# Side-chain swaps in a minibinder against a Bacillota SprT-like protein

The target was an SprT-like domain-containing protein from Bacillota.

Target sequence: MKKVNVLGTTYTVKERNEKSDSKLKECEGYCDPTIKVCVVDDMKDAEKNFSSKDDLNKFKKKVTRHELIHAFLYESGLGENSWAWNEEIVDWLAYQFPKLAQAFKEAGCFE

Starting binder: MTFEERADELIARSRAAHARYLATGELDDEGARRLIRALLALRRQHKPSQGPLIKRIGKVARKILAALDKRGVDTDEFESLR

In silico complex, binder last:
Amino acid sequence: MKKVNVLGTTYTVKERNEKSDSKLKECEGYCDPTIKVCVVDDMKDAEKNFSSKDDLNKFKKKVTRHELIHAFLYESGLGENSWAWNEEIVDWLAYQFPKLAQAFKEAGCFE
Amino acid sequence: MTFEERADELIARSRAAHARYLATGELDDEGARRLIRALLALRRQHKPSQGPLIKRIGKVARKILAALDKRGVDTDEFESLR
Repeated sequence: MKKVNVLGTTYTVKERNEKSDSKLKECEGYCDPTIKVCVVDDMKDAEKNFSSKDDLNKFKKKVTRHELIHAFLYESGLGENSWAWNEEIVDWLAYQFPKLAQAFKEAGCFE
Repeated sequence: MTFEERADELIARSRAAHARYLATGELDDEGARRLIRALLALRRQHKPSQGPLIKRIGKVARKILAALDKRGVDTDEFESLR
């Protein structure tokens, strides 16, 4: 369980599985901004679907970024009534973020 | 057919294909690729309120992708799904 500051609001990021959280039967993670929680599947039941533990950890990190991006959107006023609340762009950003951050550093605009 | 009905049908077909793979080890590799492509094409049409359905799509698509990976076939076109 980790605490993350999202624009002044503290979110709890926790790992669960399908047995302890039935919502994970239909997804690999979710963000509930009404209770300030991000839940990520621990992926222990899917471990054999990954070629390495590093690949499993990379996927869990991507899912975590995905849910935190939802938290940032919500806390910015861009909730489900906004076009920005879009799984395609959120997943794209979650996937690309390490490379995007590196590109910003190279261009001198990370900060 | 509504977006939700199309998504439910495609998810059900994909889950059935994955269940057959788990039970028998058999998978129609080209059929599985077409399923993933159809799932991804449908995902591009969603509205913000359909997010939970898109997560269902992603999860089942990754299960089929993992099956294709274990069969040793080329899956480079689906790298962004990982």

All structures and effects on binding were computational predictions, not measurements.

## Arg15Gly, Arg62Ala and Leu81Met

The predicted outcome for the binder swaps Arg15Gly, Arg62Ala and Leu81Met, compared with the start, was a large loss. Arg15 had formed a salt bridge with target Glu26, while Arg62 had paired with target Glu28 and rested against Phe59. The new design could not be placed reliably, plausibly because those acidic residues had lost their partners.

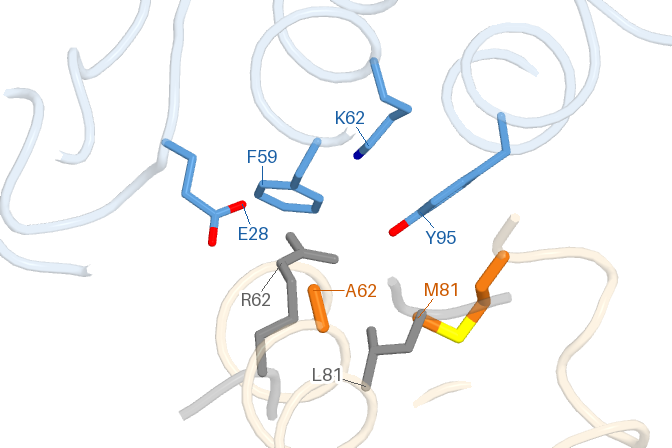
Arg62Ala and Leu81Met near target Glu28, Phe59, Lys62 and Tyr95, with old side chains gray, new ones orange and target residues blue. Only one of the repeated predictions is pictured each time, with dashes for its possible hydrogen bonds; a bond that most other predictions lack is treated as absent in the text.

## Ser80Phe

Ser80Phe brought a gain in modelled complex formation. The small loop serine had only grazed target Lys62, Asp91 and Tyr95, whereas phenylalanine lay against Tyr95, probably burying more nonpolar surface. This design became the running best.

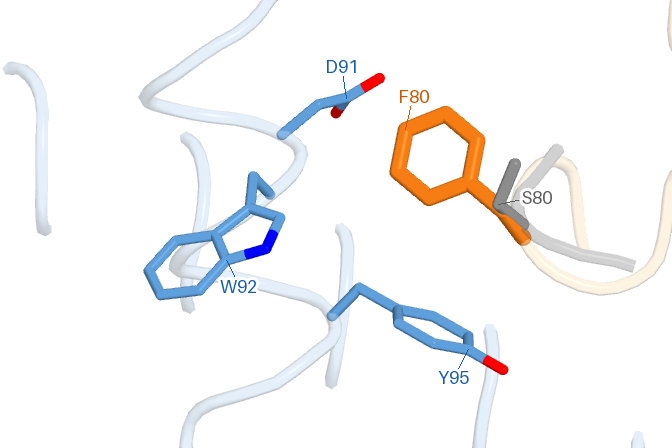
Ser80Phe beside target Asp91, Trp92 and Tyr95.

## Lys47Phe and Lys55Met

In silico, Lys47Phe with Lys55Met lowered affinity sharply. Lys47 had leaned on target Trp83. Lys55, in the third helix, had formed a salt bridge with target Glu67, hydrogen-bonded to the Gly29 backbone and touched Cys27 and Glu87. Methionine has similar length but lacks lysine's charged, hydrogen-bonding tip, which may explain why no dependable complex emerged.

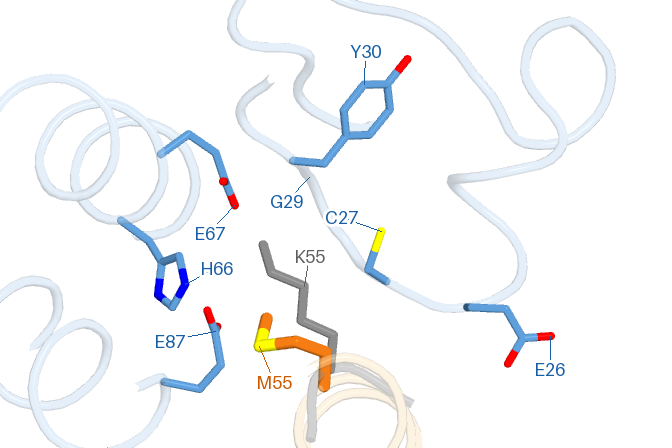
Lys55Met among target Cys27, Gly29, Glu67 and Glu87.

## Lys59Tyr and Arg62Trp

Predicted affinity with Lys59Tyr and Arg62Trp declined steeply from the running best. Lys59 had paired with target Glu18 and hydrogen-bonded to the backbone of Leu24 and Cys27, while Arg62 had engaged target Glu28. Bulky, neutral rings on the third helix presumably suited this acidic surface poorly, and the binder's placement became uncertain.

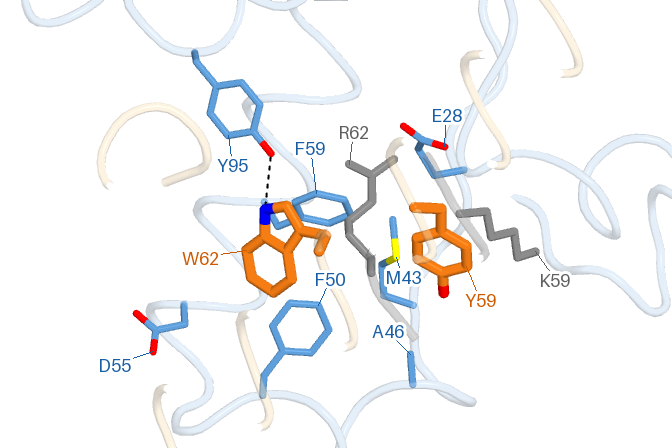
Lys59Tyr and Arg62Trp near target Glu28, Phe50 and Phe59.

## Lys55Gln and Arg82Tyr

The computed outcome for Lys55Gln and Arg82Tyr, set against the running best, was a large loss. Gln55 still touched target Cys27 but lost the links to Glu67, Gly29 and Glu87. At the binder's terminus, Arg82's backbone hydrogen bond to target Lys62 gave way to glancing contacts. Either swap could have contributed.

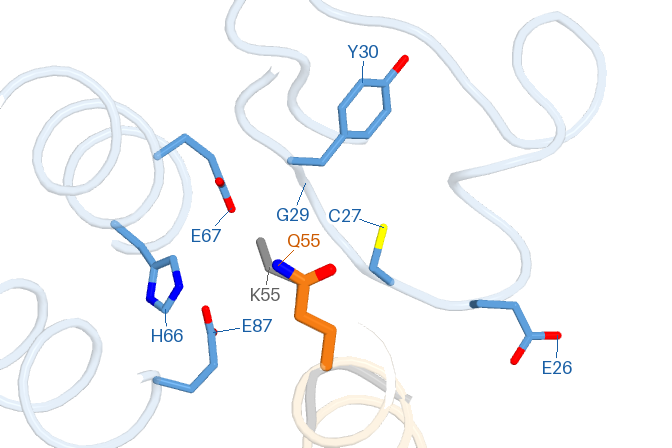
Lys55Gln with target Cys27, Gly29, Glu67 and Glu87.

## His46Gln

His46Gln alone greatly impaired modelled complex formation. The loop histidine had nestled against target Asn86 and Glu87, hydrogen-bonding to the latter's backbone. Glutamine kept that bond and added one to Asn86, but no longer packed against Glu87. Nearby, binder Pro48 left target Glu80 and Trp85 for Asn81. The ring may have seated this loop in a way that extra polar contacts, including new ones from binder Lys55, could not replace.

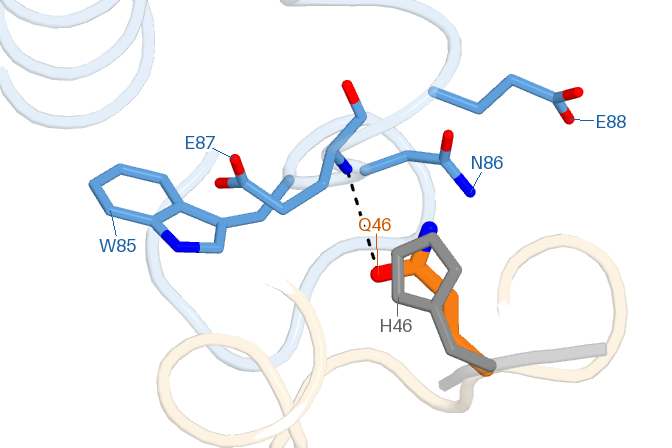
His46Gln beside target Trp85, Asn86, Glu87 and Glu88.

## Lys55Gln, Arg62Glu and Glu79Tyr

Together, Lys55Gln, Arg62Glu and Glu79Tyr were expected to lower affinity severely. No convincing arrangement was found. The swaps removed the partner of target Glu67 and put negative charge where arginine had met target Glu28. Both seemed likelier causes than replacing Glu79, which had only brushed target Tyr95.

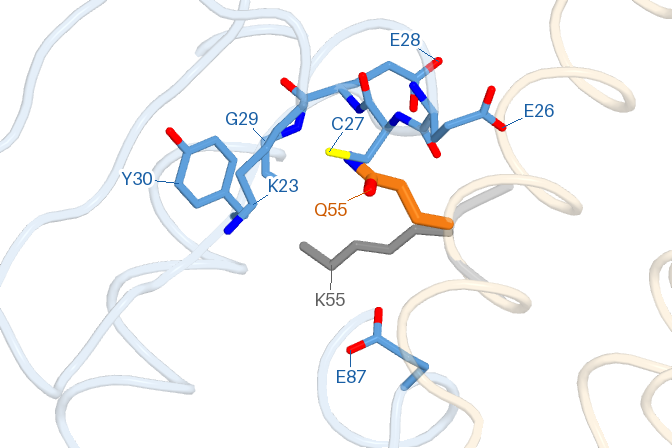
Lys55Gln, laid onto the earlier design's pose, near target Cys27, Gly29 and Glu87.

## Phe80Ala

Predicted affinity with Phe80Ala declined from the running best. Alanine lost the contact with target Tyr95, consistent with a benefit from the larger ring. Other contacts also disappeared, including the salt bridge between binder Arg43 and target Asp91. Phe80 was retained.

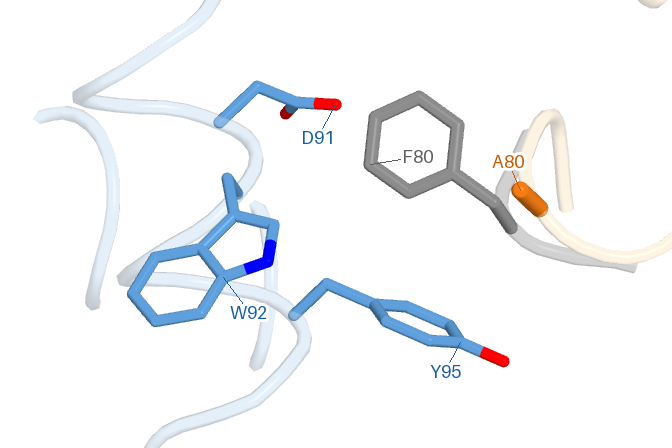
Phe80Ala beside target Asp91, Trp92 and Tyr95.

## Leu39Ala and Arg56Met

The predicted outcome for Leu39Ala and Arg56Met, relative to the running best, was a large gain. Met56 preserved the packing and backbone hydrogen bond with target Glu26, although that glutamate lost its salt bridges to binder residues 15 and 56. Position 39, in the second helix, made no lasting target contact before or after. However, binder Arg43 and Arg44 gained packing against target Glu88, and binder Glu79 hydrogen-bonded to target Tyr95. The smaller alanine may have let its helix settle better, but neither swap was tested alone. Both were carried forward.

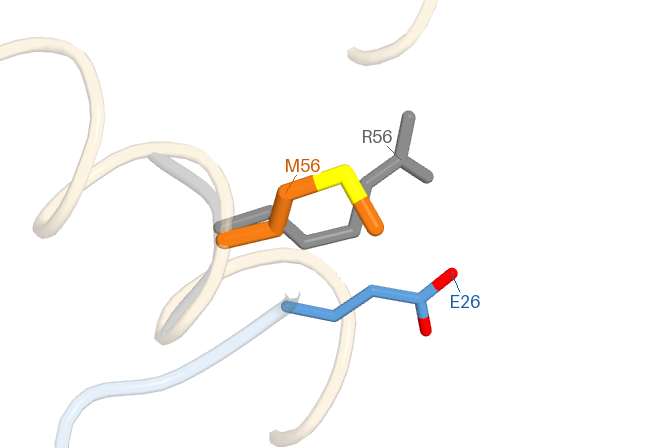
Arg56Met beside target Glu26.

## Lys55His

Lys55His caused a large loss in modelled complex formation, leaving the binding geometry unresolved. Shorter and mostly neutral, histidine probably could not reproduce lysine's bonds to target Glu67 and Gly29. This single swap showed that position 55 mattered in itself.

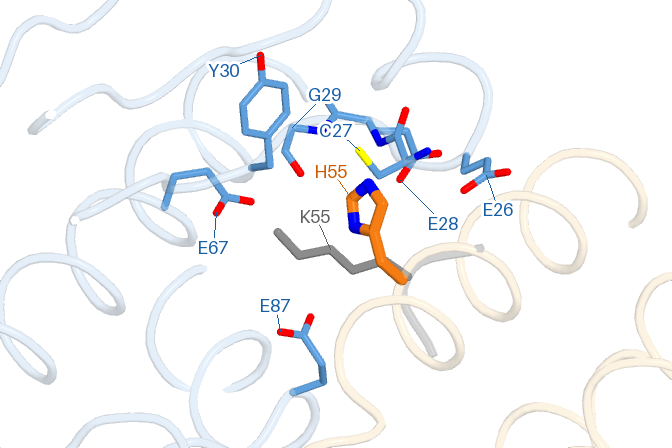
Lys55His, superimposed on the earlier design's pose, near target Gly29, Glu67 and Glu87.

## Lys47Phe, Pro48Asn and Arg62Leu

In silico, Lys47Phe, Pro48Asn and Arg62Leu lowered affinity greatly. The two loop residues had covered target Glu80, Trp83 and Trp85, while Arg62 had bridged target Glu28 and Asp91. A looser loop or the missing charge could explain the absence of a reliable complex.

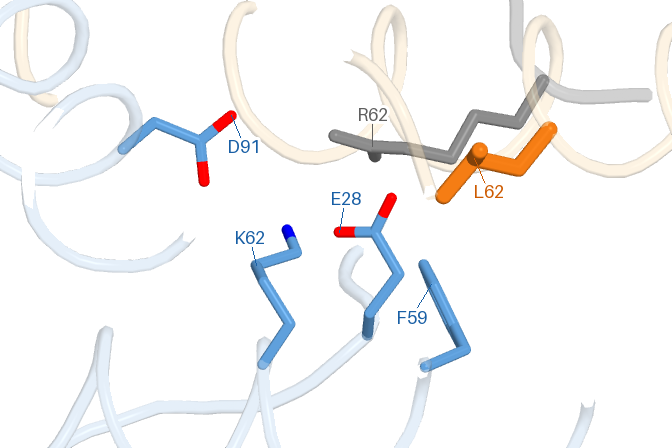
Arg62Leu among target Glu28, Phe59, Lys62 and Asp91.

## Leu22Glu

Predicted affinity with Leu22Glu showed no real departure from the running best. This first-helix position, previously without a stable target contact, gained a salt bridge to target Lys48. The cost of taking the charges out of water may have offset their attraction. The swap was not kept.

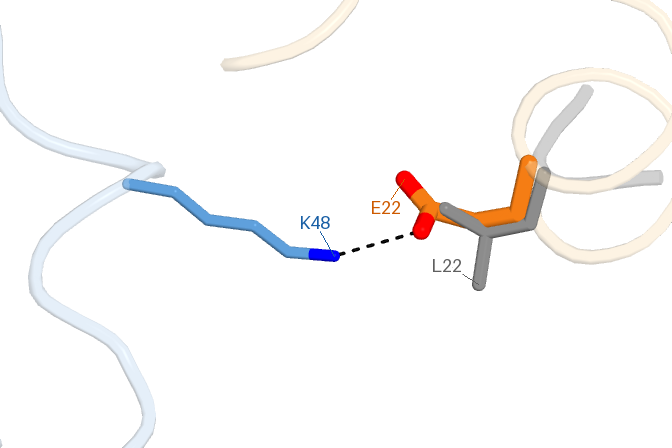
Leu22Glu beside target Lys48.

## His46Arg, Lys55His and Arg82Trp

The computed outcome for His46Arg, Lys55His and Arg82Trp was a large loss against the running best. The original residues had engaged target Glu87, Glu67 and Lys62, respectively, and without them the binder had no well-defined placement. Lys55His had been very damaging alone, so the other swaps could not be judged.

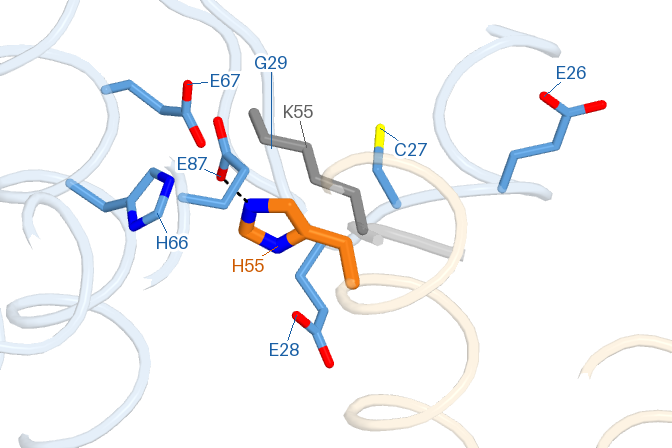
Lys55His among target Gly29, His66, Glu67 and Glu87.

## Leu22Glu and Lys63Arg

Leu22Glu with Lys63Arg made essentially no difference to modelled complex formation. Glu22 again paired with target Lys48. In the third helix, Lys63 had lacked a steady partner, and Arg63 merely skimmed target Ala46 and Asn49. The running best stood.

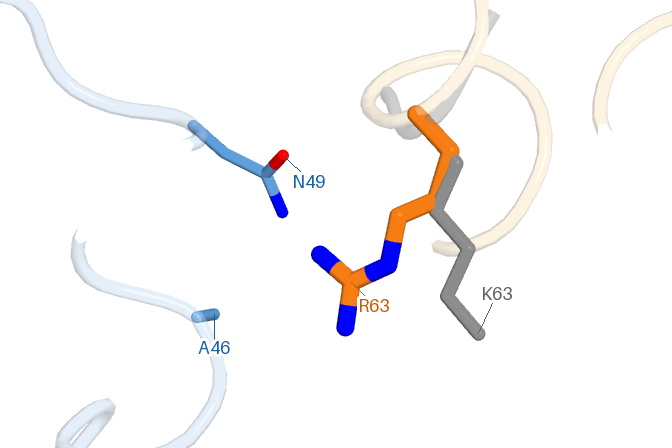
Lys63Arg near target Ala46 and Asn49.

## Met56Arg, Ile57Ala and Phe80Ser

Met56Arg, Ile57Ala and Phe80Ser were expected to leave affinity about unchanged. Target Glu26 recovered its salt bridges with binder Arg56 and Arg15, while Ser80 gave up the packing against target Tyr95. Position 57 made no persistent target contact either way. Gains and losses may have cancelled, and the design was not adopted.

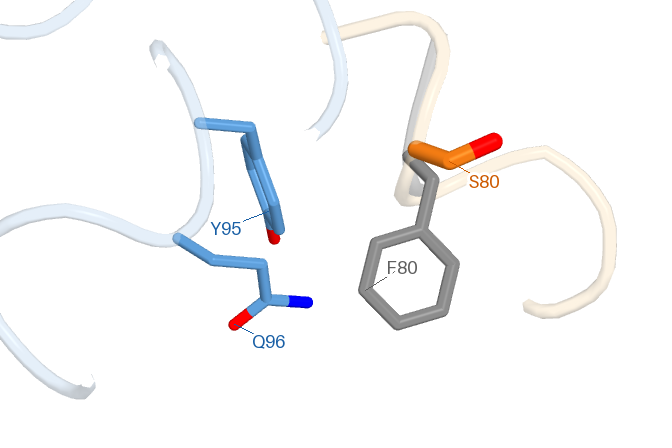
Phe80Ser near target Tyr95 and Gln96.

## Met56Arg, Lys63Arg and Phe80Ser

Predicted affinity with Met56Arg, Lys63Arg and Phe80Ser improved over the running best. The salt bridges to target Glu26 returned and the packing against Tyr95 was lost at binder position 80, as before, but Arg63 now paired with target Glu18. That bridge, the retention of binder Ile57, or both could explain the advantage over the preceding design. All three swaps were kept.

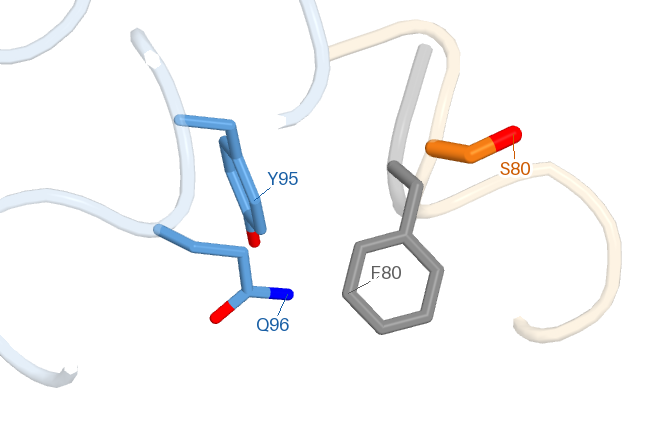
Phe80Ser alongside target Tyr95 and Gln96.

## What the target wants from a binder

The last design was the overall best, with far better predicted binding than the start. Positions 56 and 80 had reverted, leaving only Leu39Ala and Lys63Arg.

Final binder: MTFEERADELIARSRAAHARYLATGELDDEGARRLIRAALALRRQHKPSQGPLIKRIGKVARRILAALDKRGVDTDEFESLR

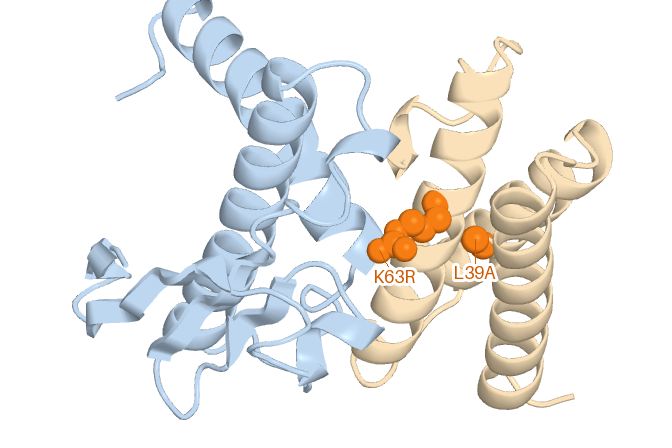
The final complex, with the target pale blue, the binder pale orange and the side chains changed by Leu39Ala and Lys63Arg as orange spheres.

The predictions favored long, positive side chains facing the target's acidic surface. Binder Lys55 met target Glu67, Arg15 and Arg56 met Glu26, Lys59 and Arg63 met Glu18, Arg62 met Glu28 and Asp91, and Arg43 and Arg44 met Asp91 and Glu88. They also favored His46 in the loop, with Pro48 against target Trp85. Ala39 probably helped indirectly, Arg63's value appeared to depend on context, and Phe80 was useful but dispensable, while position 56 accommodated methionine.

The clearest changes to avoid were replacing Lys55 or His46. Every design lacking Lys59, Arg62, Lys47 or Pro48 also fared far worse, although those swaps never came alone. An added salt bridge to target Lys48 brought no predicted benefit, suggesting that a charge's placement mattered more than simply finding it a partner.